User: Which surface of sirohydrochlorin cobaltochelatase from Methanosarcinaceae does this nanobody cover?

Target: MTEKLGILAIGHGSKLPYNKEVVSQIADYIAQKHSDVVVRAGFMENSEPTLEEAIAGFAGTGVTKIAAVPVFLASGVHITKDIPGILSLDEKGCGILNIDGKDVPLCYAKPLGADELIADLVFKRVQEAL

Starting nanobody: QVQLVESGGALVQPGGSLRLSCAASGFTFSRANVRWYRQAPGKEREWVAAIQLRLNLRTYEDSVKGRFTISRDDARNTVYLQMNSLKPEDTAVYYCAALEPPGSLFVTRRGLYYHWGQGTQVTVSS

Predicted starting complex, target first:
């Protein structure tokens, strides 16, 4: 059986284009580095595509499982409590979508948080400013 | 003015099937989060299944997965719970609940609110 991963990269969205541009570029980088996955960016508010539009964008792609990952640096109430509750995910952080008439599991991944890769990026930016 | 009305509860034999309905009004149906809960006598109310209507995202409690299916009829503003392979342990009053939408899917300034129906009795007995 061929398994194909979809990644729903979740951005917060804003009335200005900056959040959309950053999250969309990160989604593009993921797709470039992992040619066997399908990546769609979707936004909670004020930006398109919306989450439901991004989910619909998995139609026709053959994904068999989706991971939803918030592209947020820090966890807040919205990330830890509001999104899983609003999504009505089960105790494992998962639910079932209908894509092309098929049941496709969706699971919620942890936000970025504290990570050594992020610390490396921060230091790179410091060096660029000096 | 949010109103939820459950119907379809009945007495059925073990192994039987039943479909519950949750007719909803007073909010934008296509954007709501609708959940089924049940409460057996002497027990706490427990979650059974949910549908996030905007995303068509469905979830099920482990003991009902594969036996219960949640679905929707947007023309009637109604959510269904199809219950198959019923067991005596499924005997309960079944409630639907709707999470009041906060204006966007994920943003809320005042927390999450549930509106509850009156309940419908399901009895699984020989």
């Amino acid at each position: 059986m061929t398994e194909k991963l979809g990644i729903l990269a979740i951005g917060h969205g804003s009335k200005l284009p900056y959040n959309k541009e950053v999250v969309s570029q990160i989604a593009d980088y993921i797709a470039q580095k992992h040619s066997d996955v399908v990546v769609r960016a979707g936004f909670m508010e004020n930006s398109e595509p919306t989450l439901e539009e991004a989910i619909a964008g998995f139609a026709g792609t053959g994904v068999t499982k989706i991971a939803a990952v918030p592209v947020f640096l820090a966890s807040g109430v919205h990330i830890t409590k509001d999104i899983p509750g609003i999504l009505s995910l089960d105790e494992k952080g998962c639910g079932i979508l209908n894509i092309d008439g098929k049941d496709v599991p969706l699971c919620y991944a942890k936000p970025l948080g504290a990570d050594e890769l992020i610390a490396d990026l921060v230091f790179k930016r410091v060096q660029e400013a000096l | 003015q949010v109103q939820l009305v459950e119907s379809g509860g009945a007495l059925v034999q073990p192994g039987g099937s039943l479909r519950l309905s949750c007719a909803a009004s007073g909010f934008t149906f296509s954007r709501a989060n609708v959940r089924w809960y049940r409460q057996a006598p002497g027990k706490e109310r427990e979650w059974v299944a949910a549908i996030q209507l905007r995303l068509n995202l469905r979830t099920y409690e482990d003991s009902v997965k594969g036996r219960f299916t949640i679905s929707r009829d947007d023309a009637r503003n109604t959510v269904y719970l199809q219950m198959n392979s019923l067991k005596p342990e499924d005997t309960a009053v079944y409630y639907c609940a709707a999470l009041e939408p906060p204006g966007s899917l994920f943003v809320t300034r005042r927390g999450l609110y549930y509106h509850w129906g009156q309940g419908t009795q399901v009895t699984v007995s020989s």

Reply: It covers the target's helical stretches around E52 and I86, a strand around I96, and nearby loops bearing M44 and S88. Numbering is sequential along each chain, with no antibody scheme. Every structure and change in binding here is computed rather than measured.

User: With the starting design as the baseline, does L105I in CDR3 hurt binding?

Reply: Yes, it is predicted to hurt. The binder's L105 rests against target I86, whereas the variant cannot be placed reliably. Isoleucine is just as hydrophobic but branches nearer the backbone, so shape may be the issue.

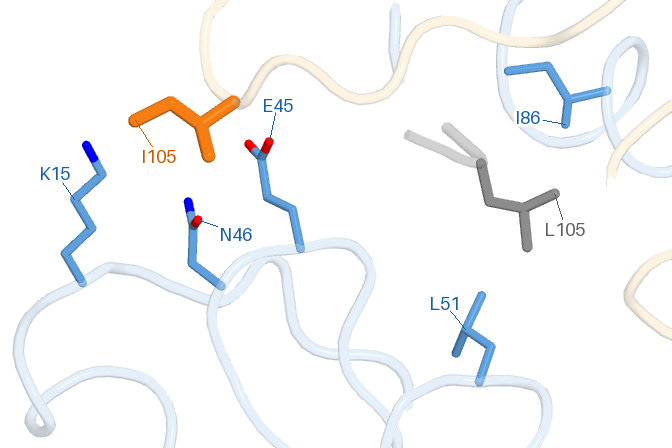
L105I overlaid on the earlier pose, with the old side chain gray, the new one orange, and target residues including E45, L51 and I86 blue. In every panel, a dashed line is a polar contact in that particular model; the text counts only contacts that most of the models share.

User: Is the R54T variant, in CDR2, a stronger or a weaker binder than the baseline?

Reply: A weaker one, by prediction. R54 lies against target E52 and forms a salt bridge with it. Short, neutral threonine cannot replace that charge pairing, which may explain why no convincing pose emerges.

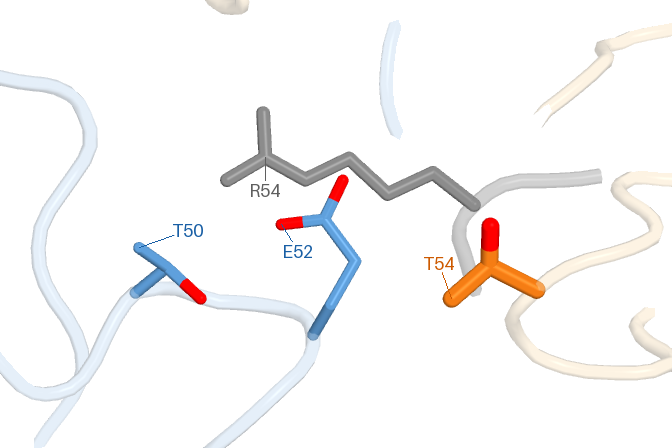
R54T beside target T50 and E52.

User: Would the nanobody bind better or worse with both P101T and R109L in CDR3?

Reply: Better, as modelled. Neither original residue has a steady target contact. Now L109 sits against target I86, and T101 grazes it. Covering that hydrophobic side chain plausibly helps, though neither mutation can be credited alone. Both enter the baseline.

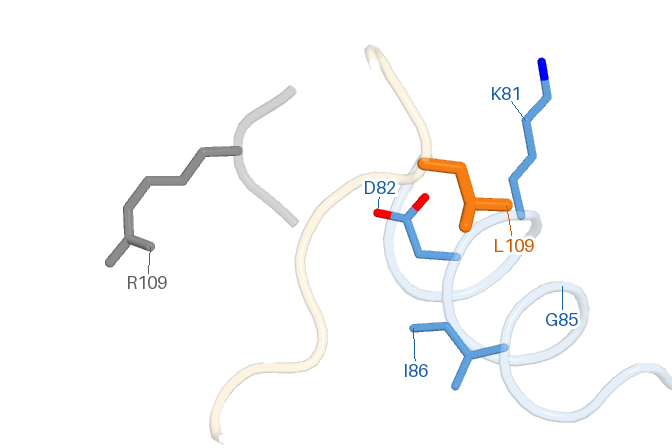
R109L near target D82, G85 and I86, with the old binder overlaid on the new pose.

User: Is the R58K variant, in CDR2, a poorer binder than this baseline?

Reply: Yes, it is predicted to be far poorer. R58 makes a backbone-to-backbone hydrogen bond with target I96 and a salt bridge with target D103. Lysine keeps the charge, yet the variant has no dependable pose, so arginine's reach or broad tip may matter.

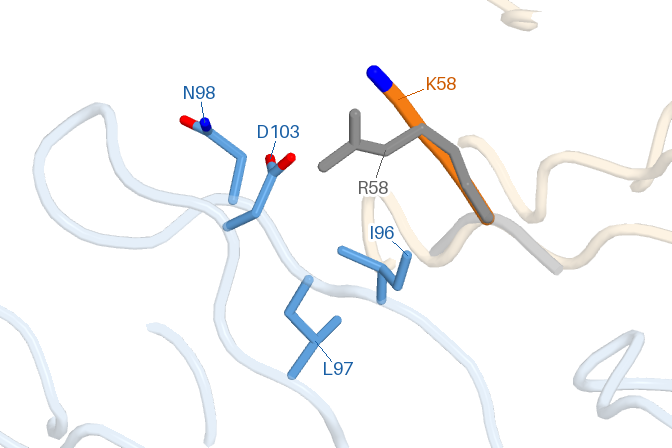
R58K beside target I96, N98 and D103.

User: Does F106E in CDR3 hurt binding?

Reply: Yes, predicted binding drops sharply. The binder's F106 leans on target M44, while the glutamate variant's placement is uncertain. A charge is probably costly where an aromatic ring meets a nonpolar side chain.

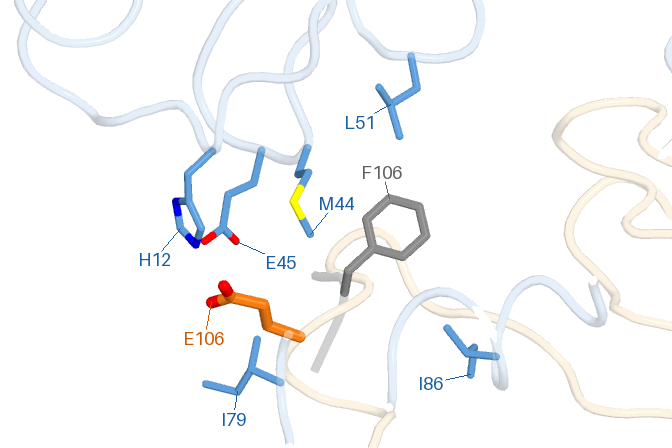
F106E among target H12, M44, E45 and I79.

User: Do L55M in CDR2 and L105S in CDR3 together make a stronger binder or a weaker one?

Reply: A much weaker one is expected. Binder L55 nestles against target E52 and I55, while L105 has no steady contact in this baseline. The pair gives no trustworthy pose. Flexible methionine might fit poorly, or serine might alter the loop, but their effects cannot be separated.

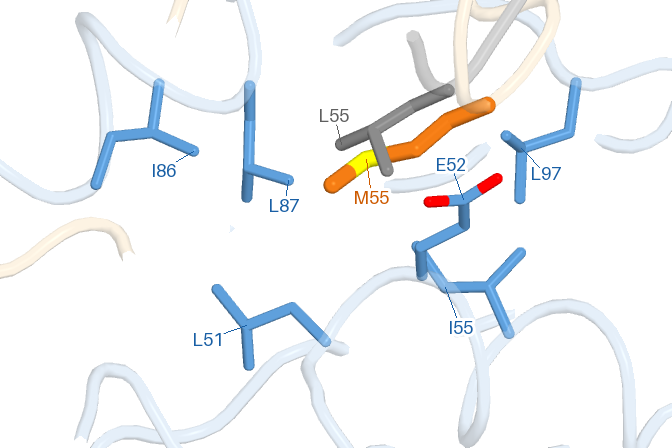
L55M near target L51, E52 and I55.

User: Would binding be better or worse after N33V in CDR1?

Reply: Better, according to the prediction. N33 hydrogen-bonds to target S88, whereas valine only brushes I86 and S88. Elsewhere, binder S104 gains contact with target E45. The local contacts do not readily explain the improvement. V33 joins the baseline.

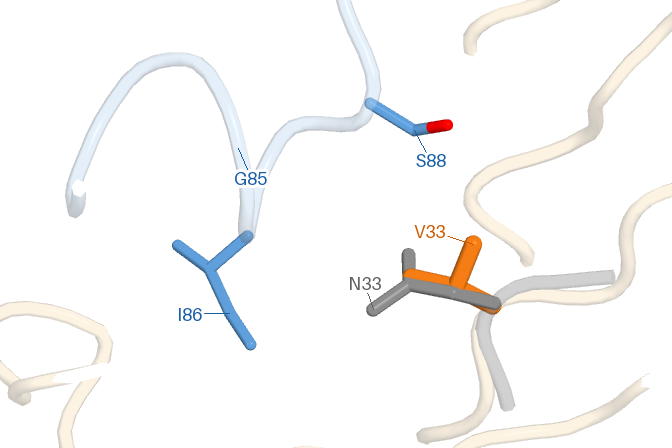
N33V beside target G85, I86 and S88.

User: Is the T101F variant, in CDR3, a poorer binder than the baseline?

Reply: Yes, it is computed to be poorer. Both side chains lie against target I86, but with phenylalanine, binder L109 loses its contact with target G85. The bulky ring may disturb neighboring packing, and T101 stays.

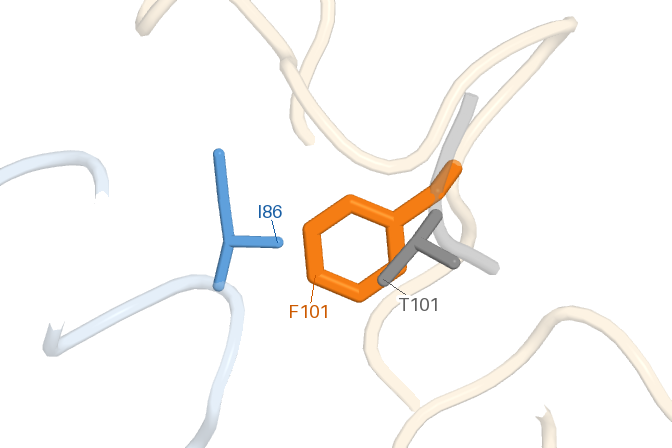
T101F beside target I86.

User: Does L55K in CDR2 hurt binding?

Reply: Yes, severely in the prediction. L55 fits against target L51, E52 and I55, and the lysine variant has no reliable placement. Although E52 offers an opposite charge, the two hydrophobic neighbors probably make this a poor spot for lysine.

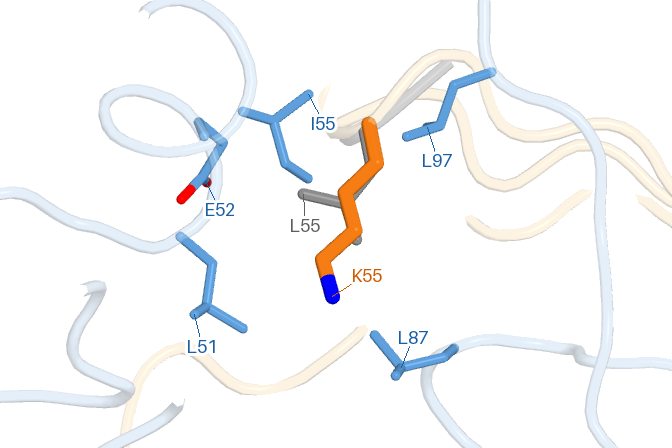
L55K overlaid on the earlier pose, near target L51, E52 and I55.

User: Which better describes the L105F variant in CDR3, stronger than the baseline or weaker?

Reply: Stronger, as modelled. By now L105 contacts target L51 and shares a backbone hydrogen bond with target M44. Phenylalanine keeps both and adds packing against M44 and L87. Its larger ring seems to fill this hydrophobic patch more fully, and F105 is carried forward.

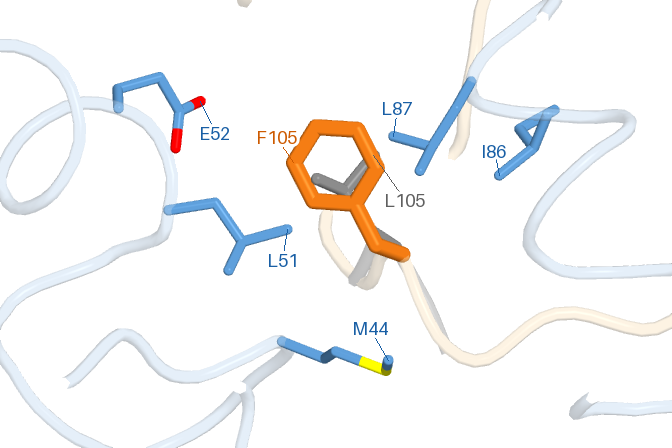
L105F among target M44, L51 and L87.

User: Would the nanobody bind better or worse after L57T in CDR2 plus V107N in CDR3?

Reply: Far worse, by prediction. L57 lies along the target strand at G95, I96 and L97, and V107 covers target I86. With both made polar, the pose is uncertain. Lost hydrophobic packing is a likely cause, but either mutation could be responsible.

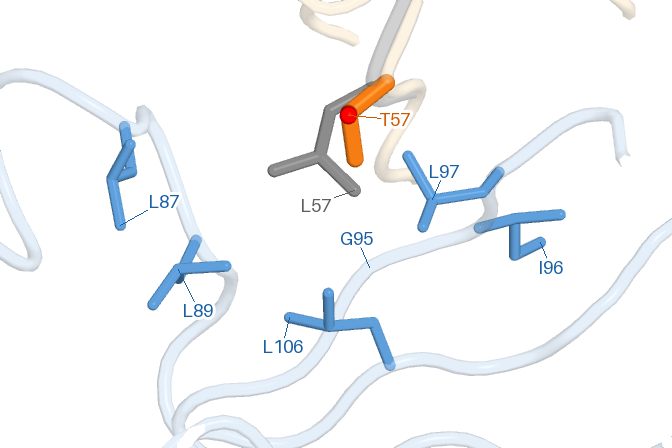
L57T overlaid on the earlier pose, near target G95, I96 and L97.

User: Is the Q52N variant, in CDR2, a poorer binder?

Reply: Yes, it is expected to be much poorer. Binder Q52 hydrogen-bonds to the backbone of target I86 and touches L87, but asparagine keeps only the bond. Binder F105, F106 and V107 lose contact with target L87, I83 and I86, respectively, while binder L57, F105 and F106 pick up target L87, I86 and E45. Shortening the side chain by one carbon apparently shifts the interface into a less favorable fit.

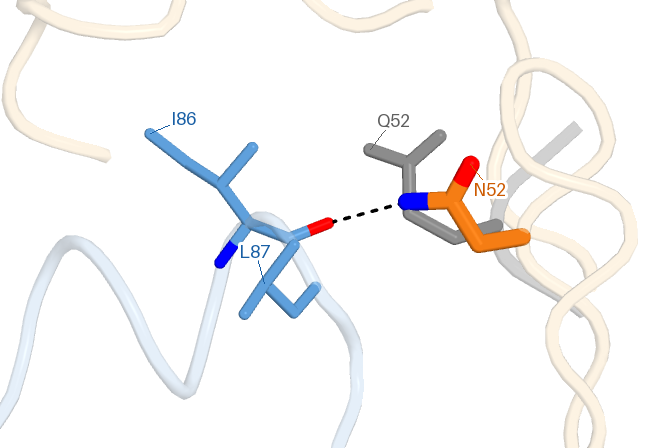
Q52N beside target I86 and L87.

User: Does S104H in CDR3 hurt binding?

Reply: Yes, modelled binding weakens. Serine both touches and hydrogen-bonds to target E45, whereas histidine only touches it. New contacts from binder L57 to target L87 and from binder F105 to target E52 seem not to make up for that bond.

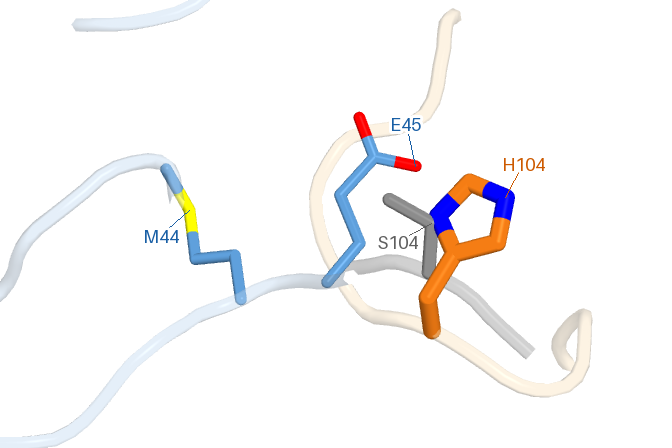
S104H beside target M44 and E45.

User: Is the R58L variant, in CDR2, stronger or weaker than the baseline?

Reply: Weaker, in the prediction. Leucine retains the backbone bond to target I96 but gives up the salt bridge to D103. Binder K65 also loses its bridge to target D90, although binder L57 gains contact with target L87. Since lysine also fares badly here, the preference appears to be for arginine itself, beyond its charge.

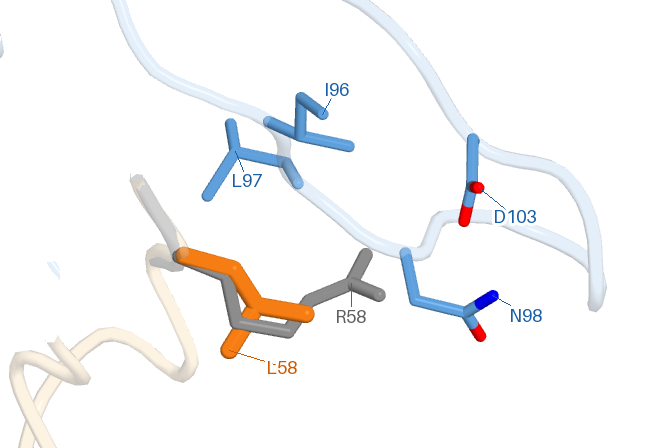
R58L beside target I96, N98 and D103.

User: Would binding be better or worse with R54T in CDR2 and F106S in CDR3 together?

Reply: Worse, as computed. T54 loses the salt bridge to target E52 and scarcely reaches it. Binder F106 sits among target H12, M44, F72, H78 and I83, whereas serine touches H12 and E45, hydrogen-bonds to E45 and makes a backbone hydrogen bond with H78.

Elsewhere, binder F105 gains contact with target I86 and binder T108 bonds to target D82, while binder Q52 loses its bond to I86 and S104 its packing against E45. The new polar contacts probably cannot replace the ring and the salt bridge, though each mutation's share is unclear. The baseline stands.

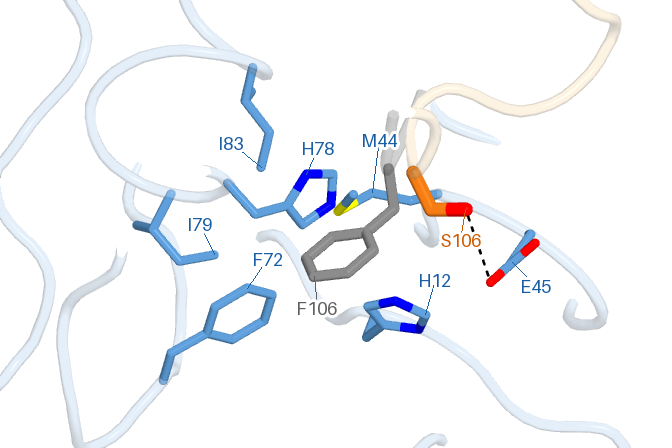
F106S among target H12, M44, E45, F72, H78 and I83.

User: Which candidate is best overall?

Reply: The one carrying N33V, P101T, L105F and R109L, which is predicted to bind far better than the start and has a confidently modelled interface.

Its sequence: QVQLVESGGALVQPGGSLRLSCAASGFTFSRAVVRWYRQAPGKEREWVAAIQLRLNLRTYEDSVKGRFTISRDDARNTVYLQMNSLKPEDTAVYYCAALETPGSFFVTLRGLYYHWGQGTQVTVSS

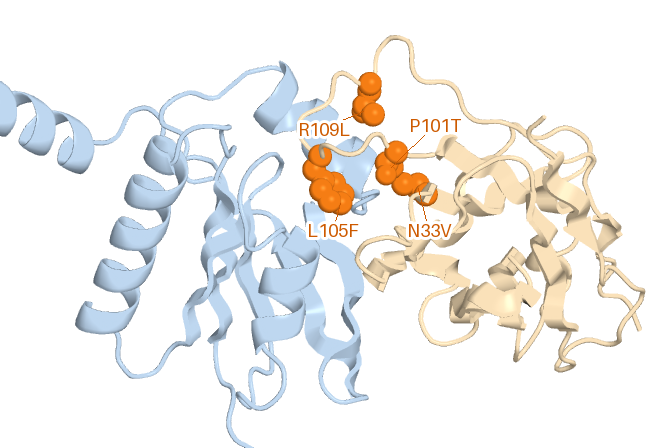
The whole final complex, with the target pale blue, the binder pale orange and side chains that differ from the start as orange spheres.

User: What does this target want from a binder?

Reply: The predictions favor closely fitted hydrophobic side chains. In CDR3, that means aromatic F105 and F106 around target M44, with the smaller T101, V107 and L109 around target I86. In CDR2, it means L55 against target L51 and I55, and L57 along the I96 strand. The evidence for binder positions 57, 107 and 109 comes only from paired mutations. In CDR1, valine is favored over asparagine at 33, for unclear reasons.

They also favor polar side chains of particular lengths: binder Q52 for the backbone of target I86, S104 for target E45, and R54 and R58 for target E52 and D103. They disfavor lysine at binder position 55, glutamate at 106, and bulky rings at 101 or 104. Even conservative mutations call for care, since Q52N, R58K and L105I all weaken predicted binding.